Student: Which surface of the target does this minibinder cover? The target is FliS, a flagellar secretion chaperone from Xanthomonadaceae.

Its sequence is: MLGSSRRYAEQYRKLEVSGNVMDADPHRLVALLLSGACERIRLAKACLDQGDLARKGKAIGEACAIVGHLNGSLDHEAGGELAGNLSSLYDYLVQRLTEANLHNDHAALDEALGLLGEIDAAWNAIPAEQRQAAPAVLETAR

The 70-residue starting binder is: MDYENITKKELDEYLDKLEKKVKETKNPEIEEVFYSIADNILELFDKGEIGPEVLKFKLFVIEFLIYLTQ

Tutor: It covers a mostly helical patch, where the target's nonpolar L82, L86, L89 and I119 lie alongside Y92 and the acidic E111 and E118. The binder's third helix makes most of the contacts, with support from its second. All the structures and binding effects we discuss are computed, not measured. Each variant is compared with its parent, the best design so far.

Student: What happens with V54F and F64V together? In the binder's third helix, V54 touches the target's Y92 and E111, and F64 touches L82, W123 and V137.

Tutor: Predicted affinity falls sharply, and the binder has no reliable placement. Crowding at 54 or a cavity at 64 could be responsible, but the pair does not separate them.

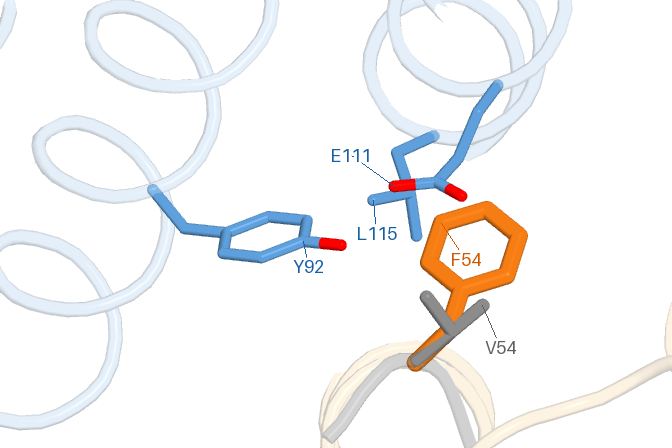
V54F is laid onto the parent's pose, with the old side chain gray, the new one orange, and target residues Y92, E111 and L115 blue. Only one of the repeated predictions is pictured each time, with dashes for its possible hydrogen bonds; the text follows the consensus of the predictions, so the two can differ.

Student: What about E29L with F60L? The binder's E29, in helix 2, rests against the target's A125, while F60, in helix 3, meets L82, N85, L86 and L89.

Tutor: The predicted effect is negative, and the new contacts are uncertain. Leucine may cover that patch less fully than a ring does, though losing the charge at 29 could also matter.

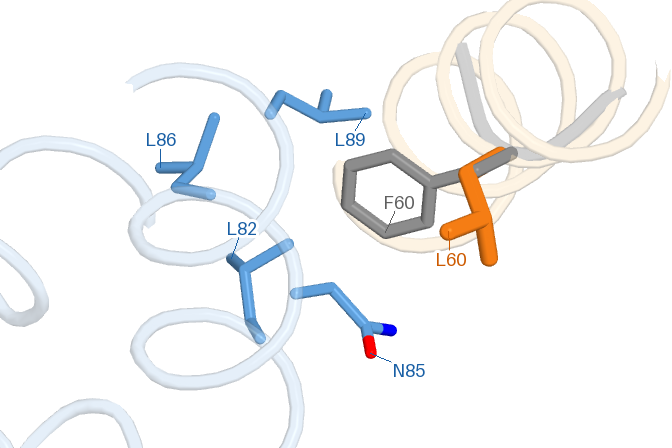
F60L is shown with the target's L82, N85, L86 and L89.

Student: The binder's F57, in helix 3, lies against the target's S88, L89 and Y92. How does F57M do?

Tutor: It is predicted to bind more weakly, with no dependable model of the complex. Methionine is still nonpolar, so the flat, rigid shape of the ring is probably what suits this spot.

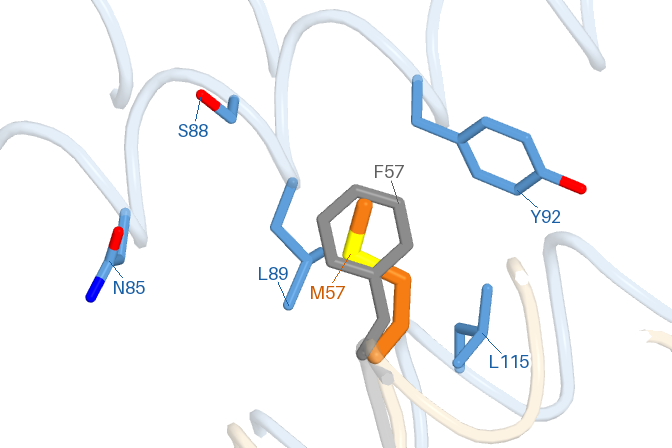
F57M is shown with the target's N85, S88, L89, Y92 and L115.

Student: And V54H, which replaces the valine beside the target's Y92 and E111?

Tutor: Predicted affinity is far lower. Where the binder would sit is unclear, but histidine is larger and more polar than valine, and this site may need something compact and nonpolar.

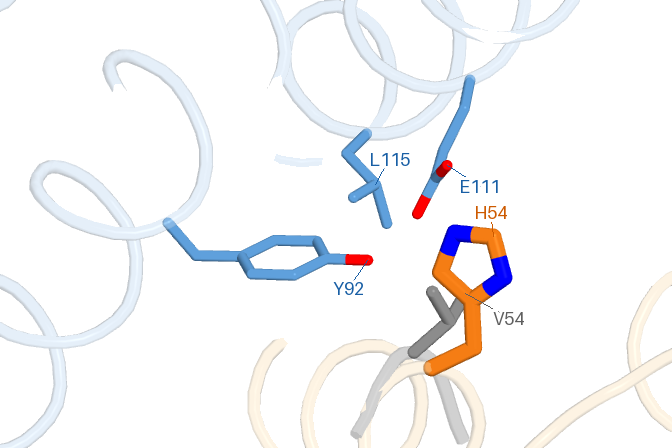
V54H appears beside the target's Y92, E111 and L115.

Student: Its neighbor in the binder, E53, only grazes the target's Y92. What does E53F do?

Tutor: That mutation is expected to hurt badly, and no trustworthy arrangement emerges. So faint an original contact does not explain the loss. Perhaps this edge of the interface prefers a polar side chain.

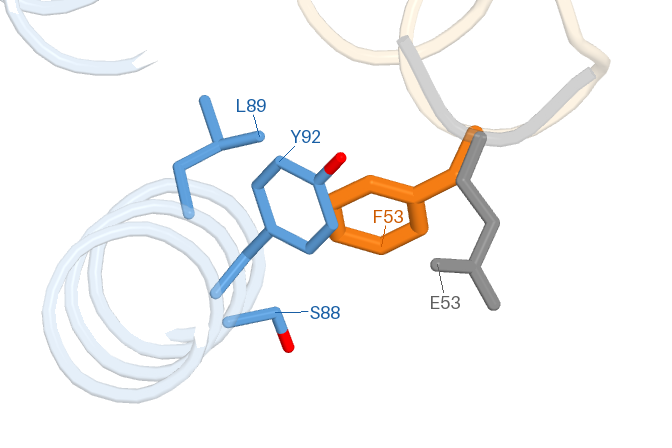
E53F is drawn with the target's S88, L89 and Y92.

Student: In the binder's helix 2, I37 leans on the target's E118. How does I37L compare?

Tutor: Predicted affinity falls steeply, leaving the binding geometry unresolved. Leucine has the same volume but branches farther from the backbone, so the fit may depend on isoleucine's particular shape.

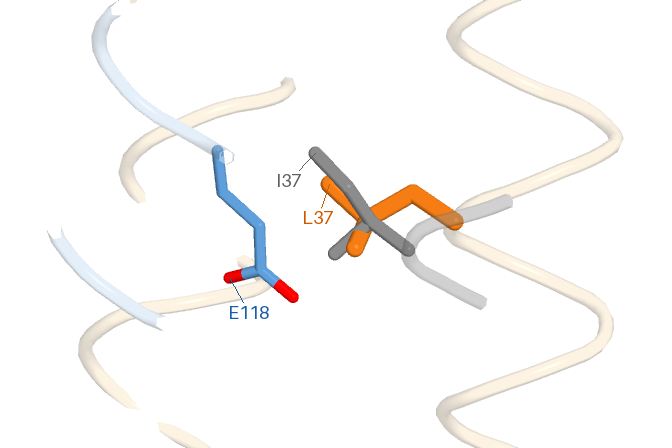
I37L is shown next to the target's E118.

Student: What about V61I? That valine in helix 3 contacts the target's E118 and I119.

Tutor: Predicted affinity rises greatly, and this variant becomes the parent. I61 keeps those contacts and also reaches the target's L89. Its extra carbon probably fills a nonpolar gap between the target's helices while preserving valine's branching near the backbone.

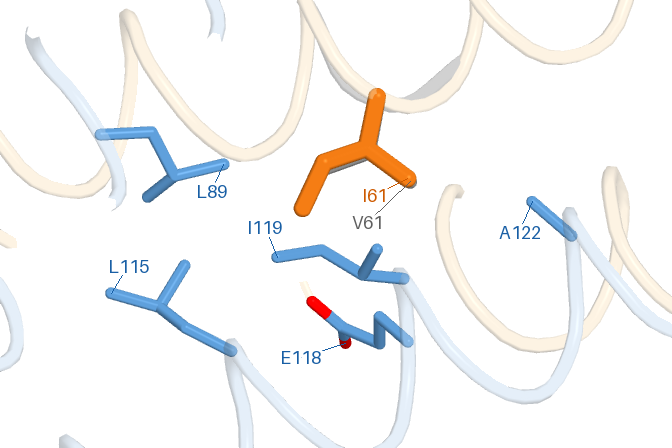
V61I appears among the target's L89, L115, E118, I119 and A122.

Student: The binder's I30, in helix 2, makes only glancing contact with the target's A125. What follows from I30E?

Tutor: It is predicted to bind more tightly, so E30 joins I61 in the parent. E30 itself still hardly reaches A125. Elsewhere, the binder's N27 gains a hydrogen bond to the A125 backbone, its L68 meets the target's A122, and its F64 trades W123 for L138, while its T69 loses a backbone hydrogen bond to Q130. The benefit may therefore be indirect, through small adjustments nearby.

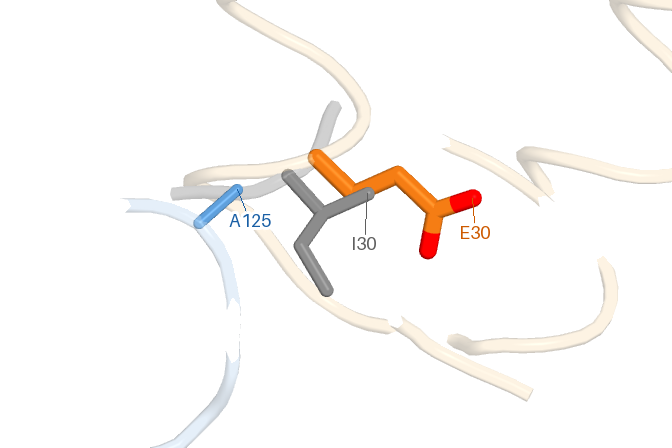
I30E is shown near the target's A125.

Student: How does F60R fare, replacing the ring that lies over the target's L82, N85, L86 and L89?

Tutor: The predicted effect is strongly negative. R60 retains only N85, the binder's F64 swaps L138 back for W123, and its L68 loses A122. A charged group is probably a poor match for this cluster of target leucines.

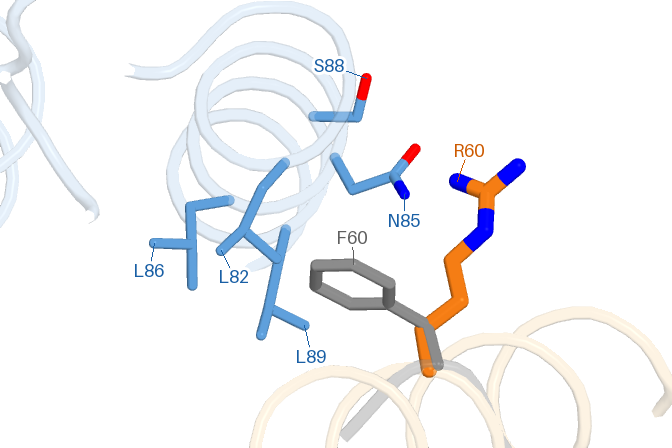
F60R is drawn with the target's L82, N85, L86, S88 and L89.

Student: Suppose I37P comes with E53T, changing the binder residues that touch the target's E118 and brush its Y92?

Tutor: Predicted affinity is much lower, and the contacts cannot be assigned. Proline lacks the backbone hydrogen a helix needs and may distort helix 2, although T53 could contribute too.

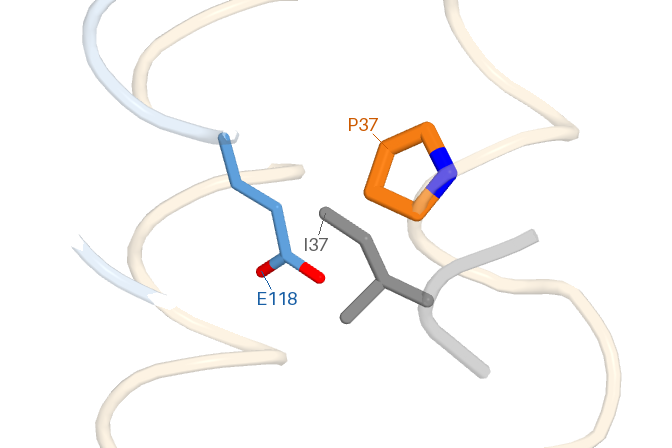
I37P appears beside the target's E118.

Student: The parent's I61 sits against the target's L89, E118 and I119. What does I61L do?

Tutor: This variant is predicted to bind far more weakly. L61 touches the same residues, but the binder shifts. Its N27 loses the hydrogen bond to A125, its F60 loses L89 and its F64 loses L86, while its T69 picks up P127. Branching near the backbone, shared by valine and isoleucine, seems to matter for seating the helix.

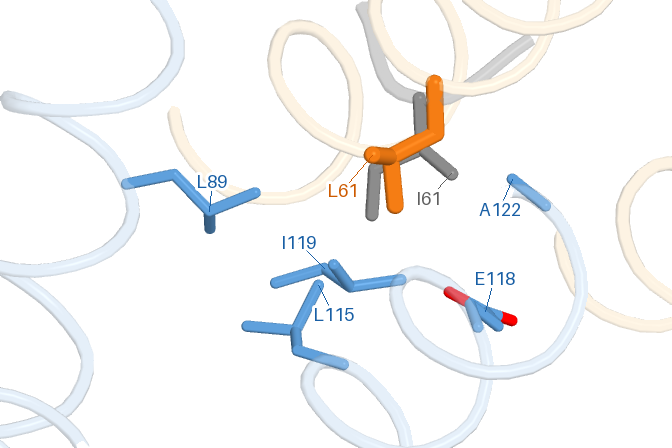
I61L is shown among the target's L89, L115, E118, I119 and A122.

Student: And F60Y, adding a hydroxyl to the ring that meets the target's L82, N85, L86 and L89?

Tutor: Predicted affinity is about unchanged, and the parent keeps F60. Y60 retains only N85, but the binder's E53, I61 and F64 gain contact with Y92, L115 and W123 respectively, which may compensate. Arginine also keeps only N85, so the direct contacts do not explain the difference between them. An uncharged aromatic ring may be what counts.

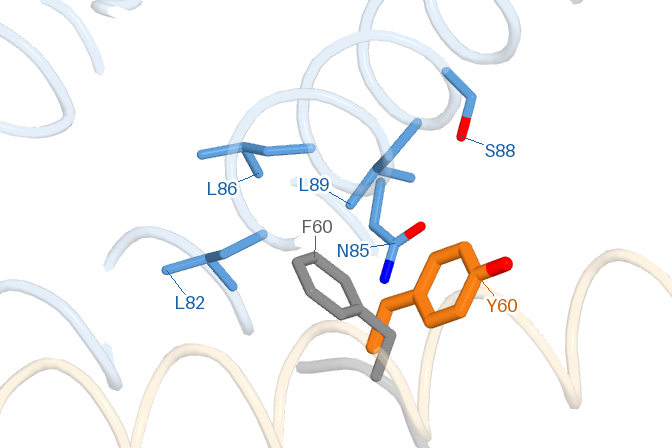
F60Y appears with the target's L82, N85, L86, S88 and L89.

Student: In helix 3, the binder's K58 lies along the target's L115 and E118 and forms a salt bridge with E118. What about K58N?

Tutor: Predicted affinity falls a long way, with no clear docking position. Asparagine is short and neutral, so it presumably gives up both the reach and the charge pairing.

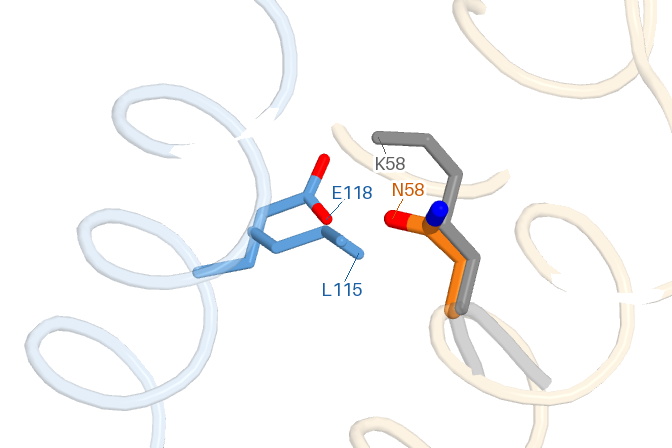
K58N is overlaid on the parent's pose beside the target's L115 and E118.

Student: What happens with N40K plus I61W? The binder's N40, in helix 2, just skims the target's E118, and I61 contacts L89, E118 and I119.

Tutor: The pair is expected to hurt severely, and the modelled complex is unreliable. Tryptophan is likely too bulky for the space isoleucine fills, but its effect cannot be separated from that of K40.

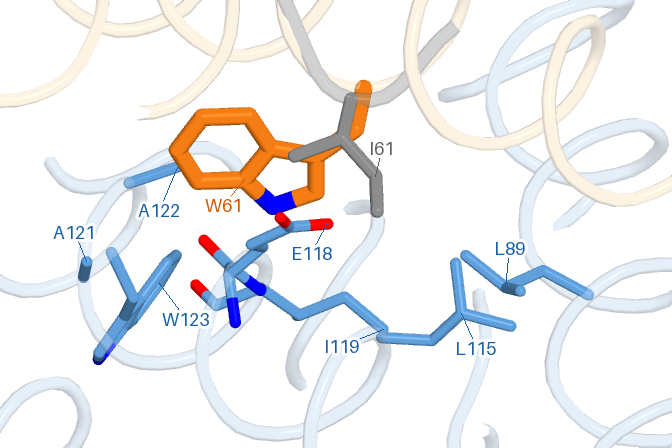
I61W is laid onto the parent's pose among the target's L89, L115, E118, I119, A121, A122 and W123.

Student: How about F57Q with F64V? The parent's F57 meets the target's S88, L89 and Y92, and its F64 meets L82, L86 and L138.

Tutor: Predicted affinity is far lower, and the binder's position is uncertain. Removing both rings probably strips away too much nonpolar surface. F64V again has a partner mutation, so its own cost is unknown.

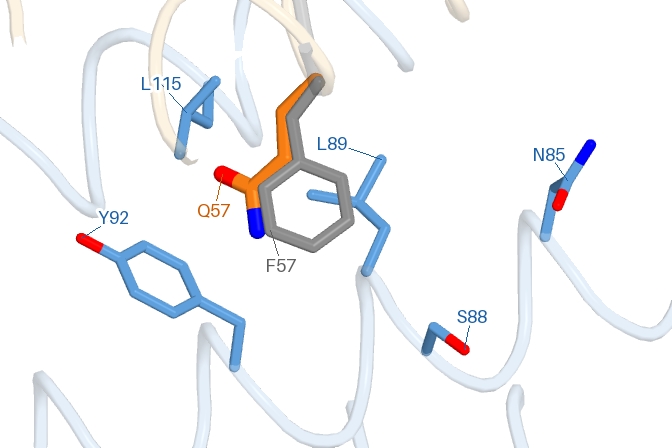
F57Q is overlaid on the parent's pose with the target's N85, S88, L89, Y92 and L115.

Student: What does K58M do to the lysine that touches the target's L115 and pairs with E118?

Tutor: The predicted effect is large and negative, with no contacts that can be trusted. Methionine offers much of lysine's length without its charge. Taken with K58N, this suggests that the salt bridge is the important feature.

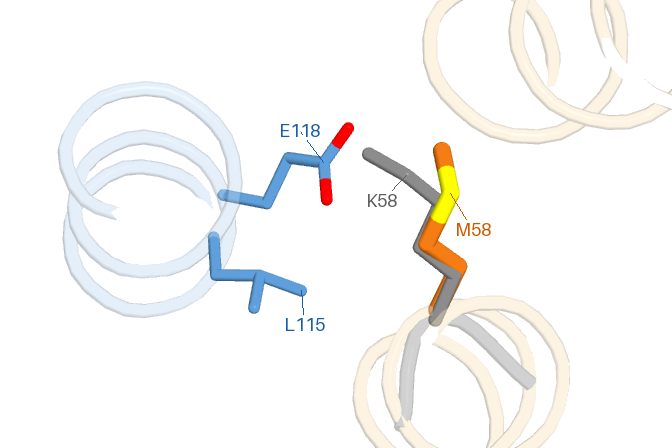
K58M is placed on the parent's pose next to the target's L115 and E118.

Student: And F60D, at the phenylalanine covering the target's L82, N85, L86 and L89?

Tutor: It is predicted to bind much more weakly, and no convincing binding mode appears. Aspartate is short and costly to take out of water. With arginine also faring poorly, this patch seems to reject charge of either sign.

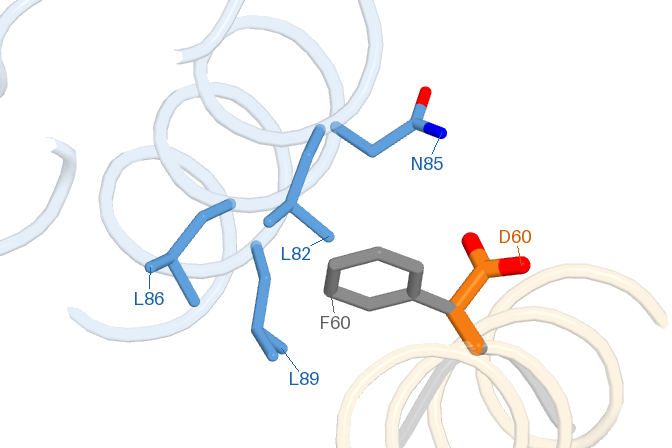
F60D is drawn with the target's L82, N85, L86 and L89.

Student: What about F57Y with F64L? The binder's F57 rests on the target's S88, L89 and Y92, and its F64 on L82, L86 and L138.

Tutor: Predicted affinity is higher, and both mutations enter the parent. Y57 keeps the ring's contacts and adds a hydrogen bond to the backbone of the target's S88, while L64 touches only L82. The binder's E53 also gains Y92, and its I61 gains L115. The hydrogen bond is a plausible contributor, but neither mutation appears alone, so the credit belongs to the pair.

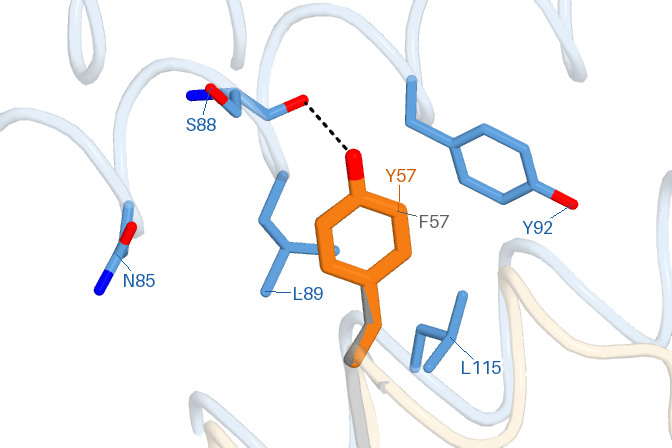
F57Y is shown with the target's N85, S88, L89, Y92 and L115.

Student: Which design ranks highest overall?

Tutor: The one carrying I30E, F57Y, V61I and F64L. Its predicted affinity is far higher than the starting binder's, and its interface is modelled with confidence.

Its sequence is: MDYENITKKELDEYLDKLEKKVKETKNPEEEEVFYSIADNILELFDKGEIGPEVLKYKLFIIELLIYLTQ

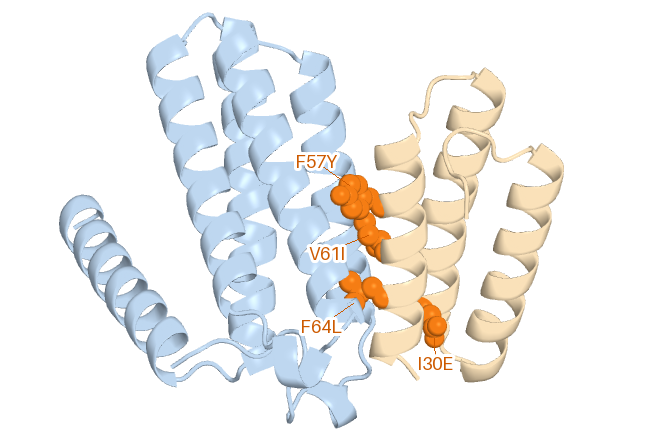
The whole final complex shows the target in pale blue and the binder in pale orange, with side chains that differ from the start as orange spheres.

Student: So what does this target want from a binder?

Tutor: The predictions favor a closely fitted, largely nonpolar face on helix 3. At binder position 61 they favor isoleucine, reaching the target's L89, L115, E118 and I119. They favor aromatic rings at 57 and 60: tyrosine at 57, which bonds to the target's S88 backbone and comes paired with leucine at 64, and phenylalanine or tyrosine at 60. Around that core, they prefer lysine at 58 to pair with the target's E118, a compact valine at 54, isoleucine at 37, and glutamate over isoleucine at 30.

They argue against a charge at 60, a neutral side chain at 58, losing the ring at 57, and adding one at 53 or 54. Proline at 37 and tryptophan at 61 also look risky, though each appears only in a double mutant. Even exchanging isoleucine for leucine at 37 or 61 carries a large predicted cost, so the shape of a side chain deserves as much attention as its size and polarity.